The target is the IS66 family insertion sequence element accessory protein TnpB from Bacillota, possibly a single domain of it: MLGDVSKAEHIYIAVGYTDMRKQIDGLAALVQTNFNLDPFSNSLFLFCGRNTRMMKALYWEGDGFVLLYKRLENGRFKWPRDEQEAREITWY

The starting binder is a nanobody (VHH): QVKLQQSGGGLVQPGGSLRLSCAASESVFSIATLGWYRQAPGNQRELVATISRNGNTNYADSVKGRFTISRDNAKNTVYLQMNNLEPGDTAVYYCNLRYVSDSSSIENYWGQGTQVTVSS

Structure prediction before any mutation:
Amino acid sequence: MLGDVSKAEHIYIAVGYTDMRKQIDGLAALVQTNFNLDPFSNSLFLFCGRNTRMMKALYWEGDGFVLLYKRLENGRFKWPRDEQEAREITWY
Amino acid sequence: QVKLQQSGGGLVQPGGSLRLSCAASESVFSIATLGWYRQAPGNQRELVATISRNGNTNYADSVKGRFTISRDNAKNTVYLQMNNLEPGDTAVYYCNLRYVSDSSSIENYWGQGTQVTVSS
């Protein structure tokens, strides 16, 4: 089964909005360059589009990236908008 | 293009030690995640160890406590110290360099491979 993200040691949320035209390479570049984090780590990175209807999750599985994409057909994601670039959160 | 030149393999008896080296041809080494992988005949290539650009390490369970990955950014070289070697460690070992380029492209480079043979 692809995308067993429950194994991630760390979860980071990209605060604010991300250009959802970015795919694996572009999101990994954000992680490395803008957040100064390791995109090849055992970490899950979460991103949301400006319209708050689209989110992506990027996860490195050791042999490749998994990019999970969810689009809401109803409603919107509630997403932090402060000035921080990335924030670590904990699973609950 | 990044070139990775490996050295340090060979034949060793069980319980012995070897140190593998992998030198990179370019300065991108300092921003890269480095790793060692191995492949025994008939098996898939498997992760042995990684070290991130900030020094965080990760090891396969089968080598924890016996192998140590390290990096020397001044020499653009990654090392694998292998202690207490077992016959099951026999494989071709490959170094790996991964980074995200200035053009937002994921780059992935492999060394030529180094044979490690552990036999009595």

The site on the target takes in a helical stretch (Asp25, Gly26, Ala28, Ala29, Gln32), the loop from Asn36 to Asn42, and the strand residues Trp60 and Phe65, with Glu61 and Gly62 between them. Residues are numbered sequentially along each chain, not by an antibody scheme. All structures and binding effects here are computed, and none has been measured. The starting nanobody, our first baseline, has no reliably predicted position on the target.

## Variant 1: R98K, Y99H, I106K

For R98K, Y99H and I106K together, all in CDR3, the model expects binding to fall. Neither version docks convincingly, so there are no contacts to explain the drop, and we cannot assign it to any one substitution.

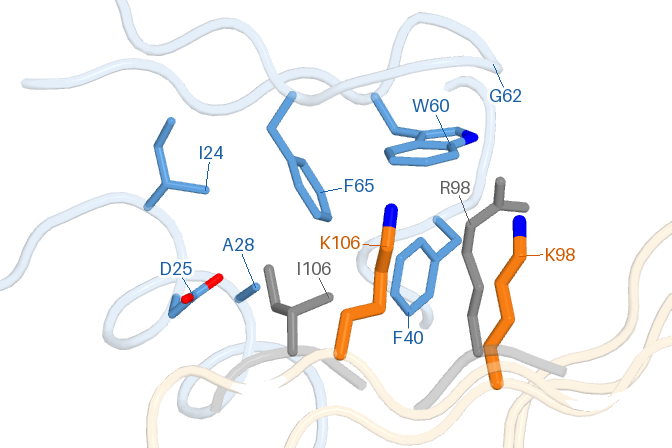
I106K and R98K, with old side chains in gray, new ones in orange and target residues, including Asp25, Phe40 and Trp60, in blue. Dashes in these pictures mark polar contacts in a single prediction; the description keeps to bonds found in a majority of the models.

## Variant 2: V100F

The V100F change in CDR3 seems to hurt predicted binding. A small branched side chain becomes a large aromatic one, but with the placement uncertain both before and after, the structural cause is unknown.

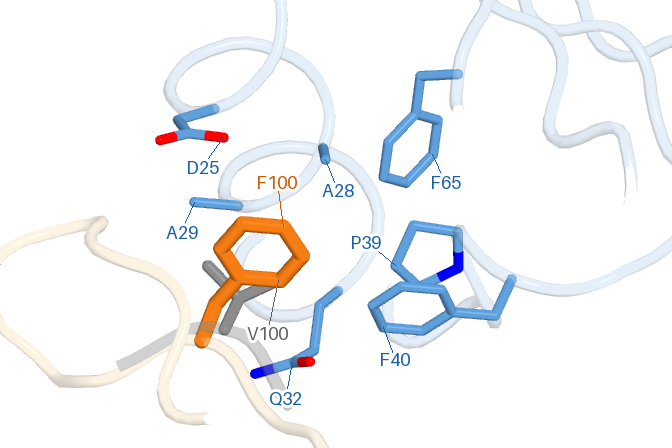
V100F with target Ala28, Ala29, Gln32, Pro39 and Phe40.

## Variant 3: Y99N

Introduce Y99N and you get no real shift in predicted binding. Trading this CDR3 ring for a small amide leaves the nanobody just as hard to place, and the starting design stays the baseline.

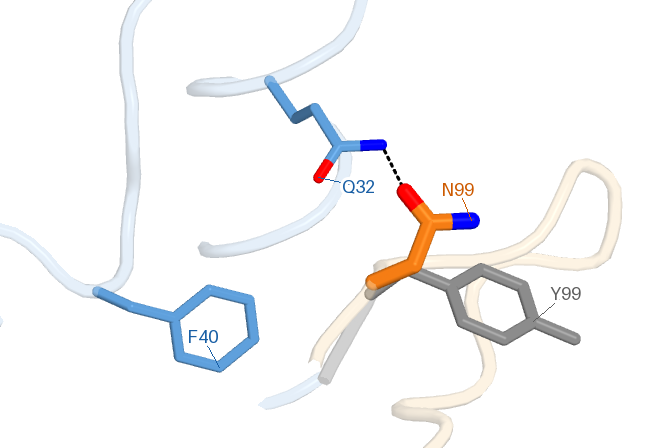
Y99N with target Gln32 and Phe40.

## Variant 4: S104P

What S104P does to modelled binding is improve it greatly. The nanobody now has a well-defined pose, with Pro104 of CDR3 resting against Asp25 and Ala29 on the target helix. Proline restricts the backbone and offers a nonpolar ring, so it may both steady the loop and fit the helix surface better than serine. This variant becomes the baseline.

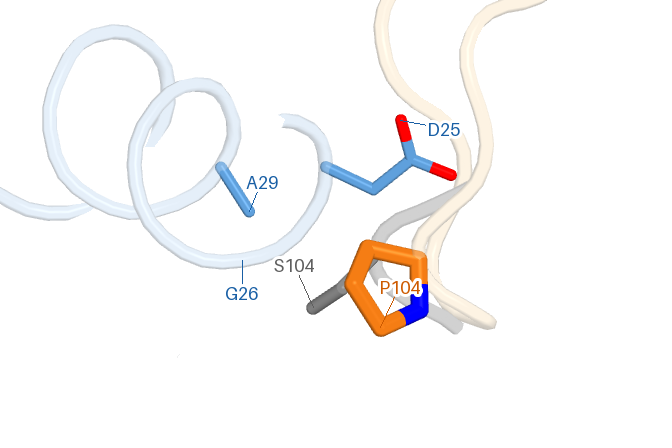
S104P with target Asp25, Gly26 and Ala29.

## Variant 5: R98K

After R98K alone, the predicted affinity is higher. In CDR3, Lys98 lies against target Phe40 and Trp60, just as the arginine did. The slimmer side chain may sit more easily beside those rings, though the unchanged contacts do not settle the matter. Lys98 joins Pro104 in the baseline.

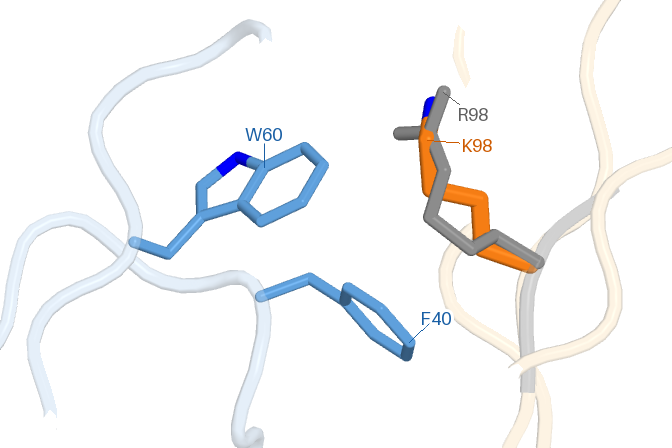
R98K with target Phe40 and Trp60.

## Variant 6: V100F

For V100F on this newer baseline, the model expects binding to fall sharply. Val100 nestles among target Ala28, Ala29, Gln32 and Phe40, and its backbone hydrogen-bonds to Gln32. With phenylalanine, the pose is no longer dependable. I infer that the ring is too bulky for the way this particular baseline sits.

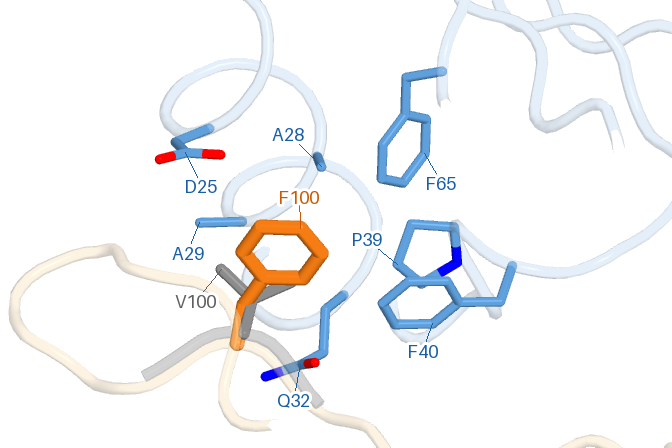
V100F with target Asp25, Ala28, Ala29, Gln32, Phe40 and Phe65.

## Variant 7: S105H

The S105H change seems to leave predicted binding about where it was. Serine and histidine at this CDR3 position both only graze target Asp25. The backbone of neighboring Ile106 picks up a hydrogen bond to Asp25, with no net benefit, and Ser105 stays.

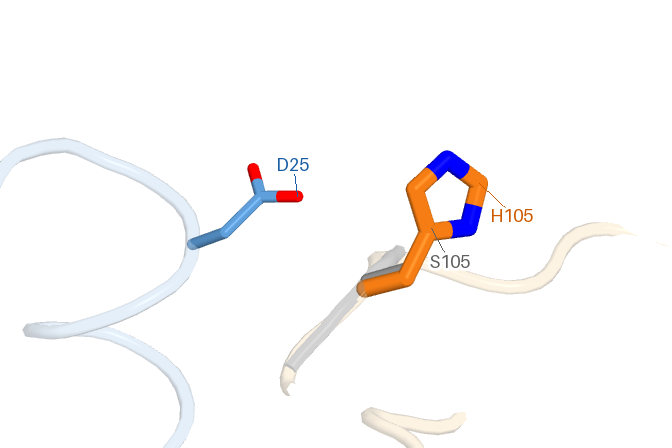
S105H with target Asp25.

## Variant 8: N58K

Introduce N58K in CDR2 and the computed binding hardly moves. Asn58 only brushes target Glu9, whereas lysine forms a salt bridge with it. Such pairs often earn little because both charges give up favorable interactions with water, which may be the case here. The baseline keeps Asn58.

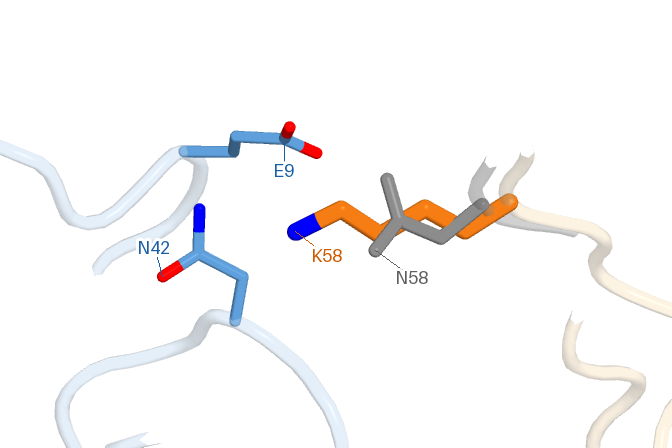
N58K with target Glu9 and Asn42.

## Variant 9: T33S, R53E, K98R

What T33S, R53E and K98R together do to predicted binding is reduce it severely. In the baseline, Thr33 of CDR1 hydrogen-bonds to target Asp38 and leans on Asp38 and Phe40. Arg53 of CDR2 hydrogen-bonds to target Asn36 and the Gln32 backbone, while Lys98 meets Phe40 and Trp60.

The variant cannot be placed with confidence. Glutamate cannot donate hydrogen bonds as arginine does, and K98R undoes an earlier gain, but their separate shares are unknown.

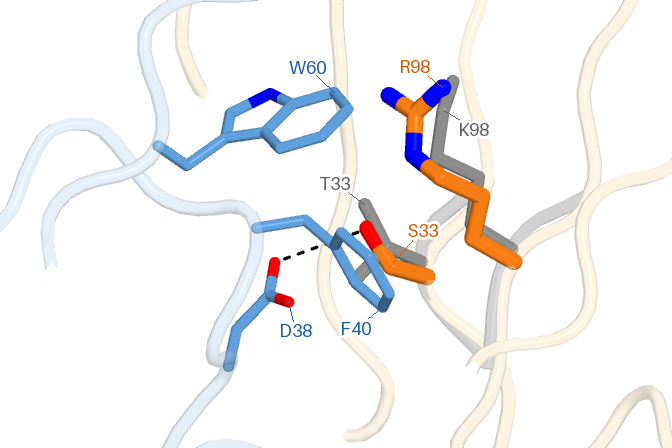
T33S and K98R with target Asp38, Phe40 and Trp60.

## Variant 10: V100H

After V100H, the modelled affinity is far lower. Valine's fit against target Ala28, Ala29, Gln32 and Phe40 gives way to an uncertain pose. Histidine is both larger and more polar, probably a poor combination for this mostly nonpolar patch.

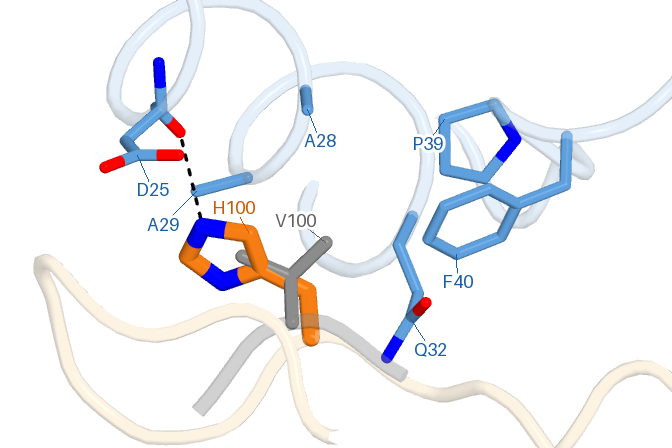
V100H with target Ala28, Ala29, Gln32 and Phe40.

## Variant 11: R53S

For R53S, the model expects binding to weaken. Arginine's hydrogen bonds to target Asn36 and the Gln32 backbone disappear, and serine makes no lasting contact in their place. It is presumably too short to bridge the gap from CDR2.

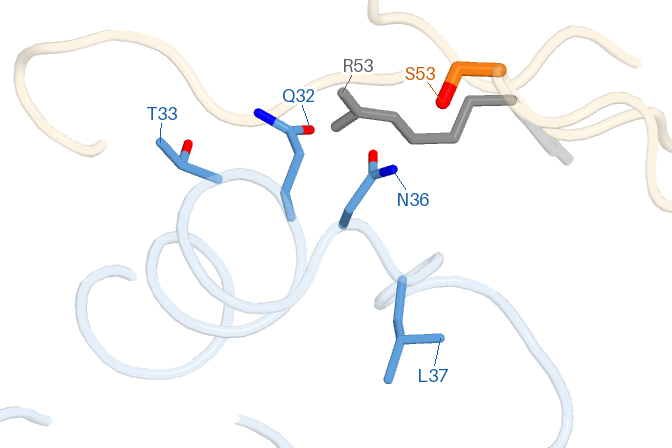
R53S with target Gln32, Thr33, Asn36 and Leu37.

## Variant 12: I106L

The I106L change seems to cost some predicted affinity. Ile106 in CDR3 sits against target Asp25, Phe40 and Phe65, and leucine keeps Asp25 and Phe65 but loses Phe40. The two side chains are isomers, so the position of the branch appears to matter.

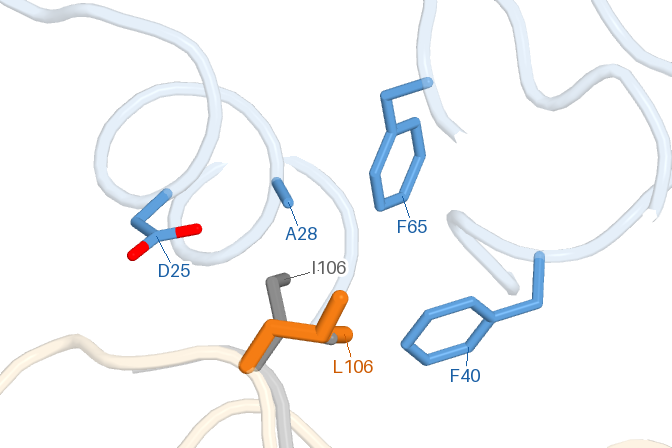
I106L with target Asp25, Phe40 and Phe65.

## Variant 13: Y99R

Introduce Y99R and you get a decline in predicted binding. Either side chain makes only glancing contact with target Gln32 and Phe40. The difference shows up at the nanobody's Arg53, which settles against Gln32 and loses its hydrogen bond to Asn36. The cost may therefore be indirect.

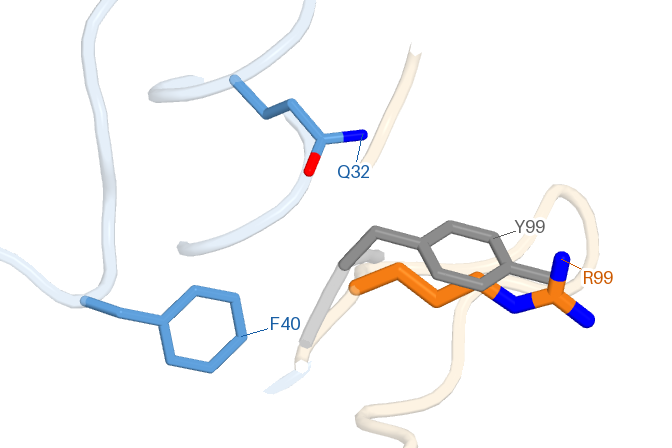
Y99R with target Gln32 and Phe40.

## Variant 14: I31R, R53S, N54T

Together, I31R, R53S and N54T reduce modelled binding by a wide margin. Position 31 in CDR1 skims target Gln32 before and after. In CDR2, Ser53 again loses arginine's hydrogen bonds, and Thr54 only grazes target Asn36, whose backbone Asn54 had hydrogen-bonded. The drop exceeds that of R53S alone, plausibly because CDR2 lets go of Asn36 at neighboring positions, although I31R may contribute.

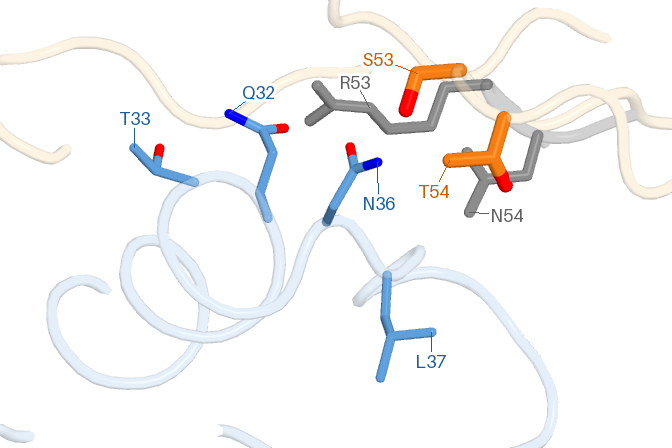
R53S and N54T with target Gln32, Asn36 and Leu37.

## Variant 15: R53A, P104R, S105A

After R53A, P104R and S105A, the predicted affinity is much lower. No reliable pose remains. The variant gives up both Arg53's hydrogen bonds and the proline that lay on target Asp25 and Ala29, while Ser105 had little contact to lose. The earlier single substitutions make positions 53 and 104 the likelier causes.

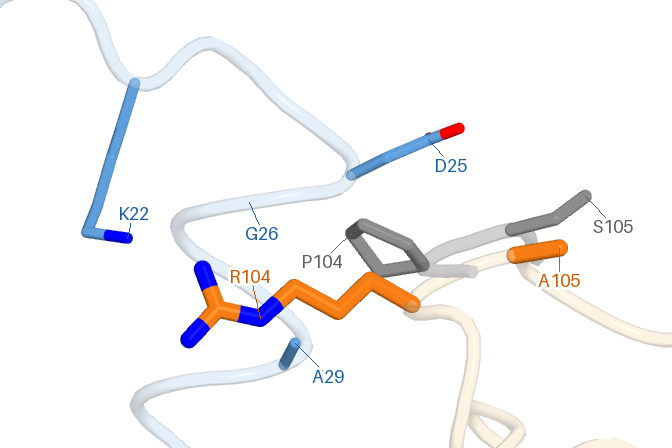
P104R and S105A with target Lys22, Asp25, Gly26 and Ala29.

## Variant 16: T33R

For T33R, the model expects binding to fall. The new CDR1 arginine still touches target Phe40 and hydrogen-bonds to its backbone, but threonine's hydrogen bond and packing with Asp38 are gone. Despite its charge, arginine forms no salt bridge with Asp38, and it may be too long and polar for this spot.

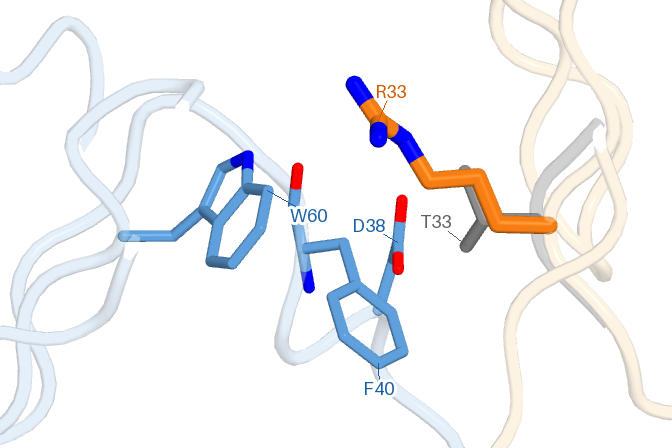
T33R with target Asp38, Phe40 and Trp60.

## Variant 17: T33L, N54S, V100F

The combination of T33L, N54S and V100F seems to help predicted binding. The pose shifts. Phe100 keeps valine's backbone hydrogen bond to target Gln32 and its packing on Ala28, Ala29 and Phe40, and now also reaches Asp25, Pro39 and Phe65. Leu33 leaves Asp38 to lie against Phe40 and Trp60.

CDR2 takes over at target Asp38. Ser54 trades asparagine's bond to the Asn36 backbone for packing and for side-chain and backbone hydrogen bonds with Asp38. Ser52 exchanges its packing on Asp38 for a hydrogen bond and gains contact with Phe40. Elsewhere in the nanobody, Ile31 closes onto Gln32, Arg53 loses its bond to the Gln32 backbone, and Lys98 comes off Phe40.

V100F alone lowered predicted binding, so its partners probably allow a pose with room for the ring. None can be credited separately, and all three enter the baseline.

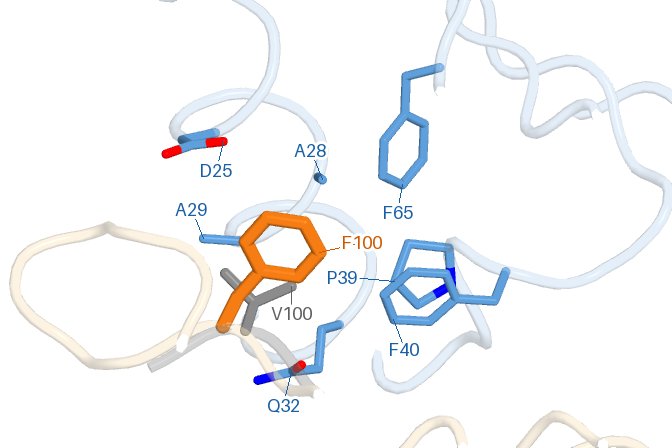
V100F with target Asp25, Ala28, Ala29, Gln32, Pro39, Phe40 and Phe65.

## Variant 18: S52Y

Introduce S52Y in CDR2 and the predicted binding declines. Tyrosine keeps the contact with target Phe40 but loses serine's hydrogen bond to Asp38. Ser54 also loses its hold on Asp38, and Lys98's return to Phe40 does not compensate. The large ring probably pushes CDR2 away from the aspartate.

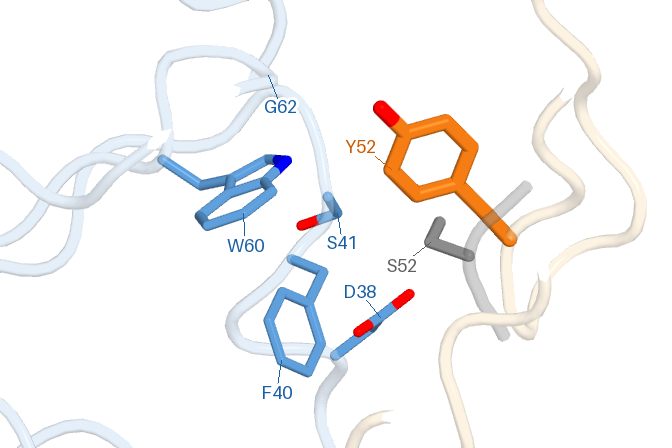
S52Y with target Asp38, Phe40, Ser41 and Trp60.

## The resulting design

The best design is variant 17, carrying T33L, N54S, R98K, V100F and S104P: QVKLQQSGGGLVQPGGSLRLSCAASESVFSIALLGWYRQAPGNQRELVATISRSGNTNYADSVKGRFTISRDNAKNTVYLQMNNLEPGDTAVYYCNLKYFSDSPSIENYWGQGTQVTVSS

It has a confidently modelled interface and is predicted to bind far better than the starting nanobody.

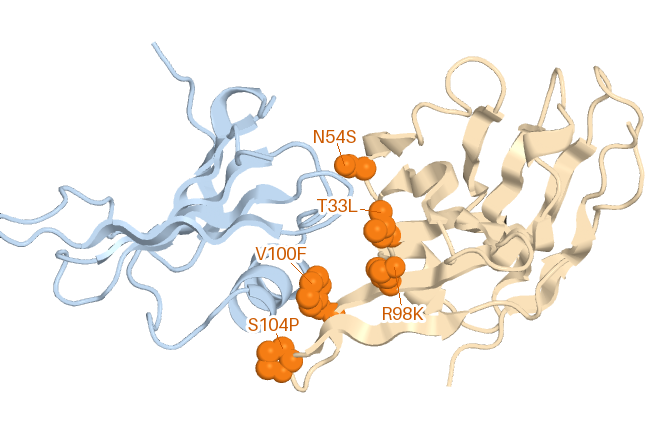
The final complex, with the target in pale blue, the binder in pale orange and side chains that differ from the start as orange spheres.

## What this target wants

The predictions favor nonpolar side chains against the target's helix and aromatic residues. In the binder, that means proline at 104 against Asp25, Gly26 and Ala29, and leucine at 33 on Phe40 and Trp60. Phenylalanine at 100 spans the helix, Pro39, Phe40 and Phe65, but is favored only in company with Leu33 and Ser54. Without them, valine is preferred. Lysine fared better than arginine at 98, and isoleucine better than leucine at 106.

Along the target loop, the predictions favor hydrogen-bond donors from CDR2. Small serines at 52 and 54 engage Asp38, a long arginine at 53 reaches Asn36, and Asn56 bonds to the Phe40 backbone.

They argue against shortening Arg53, a bulky ring at 52, histidine at 100 and arginine at 33 or 99. Extra polar contacts from Lys58 or accompanying His105 bring no predicted gain.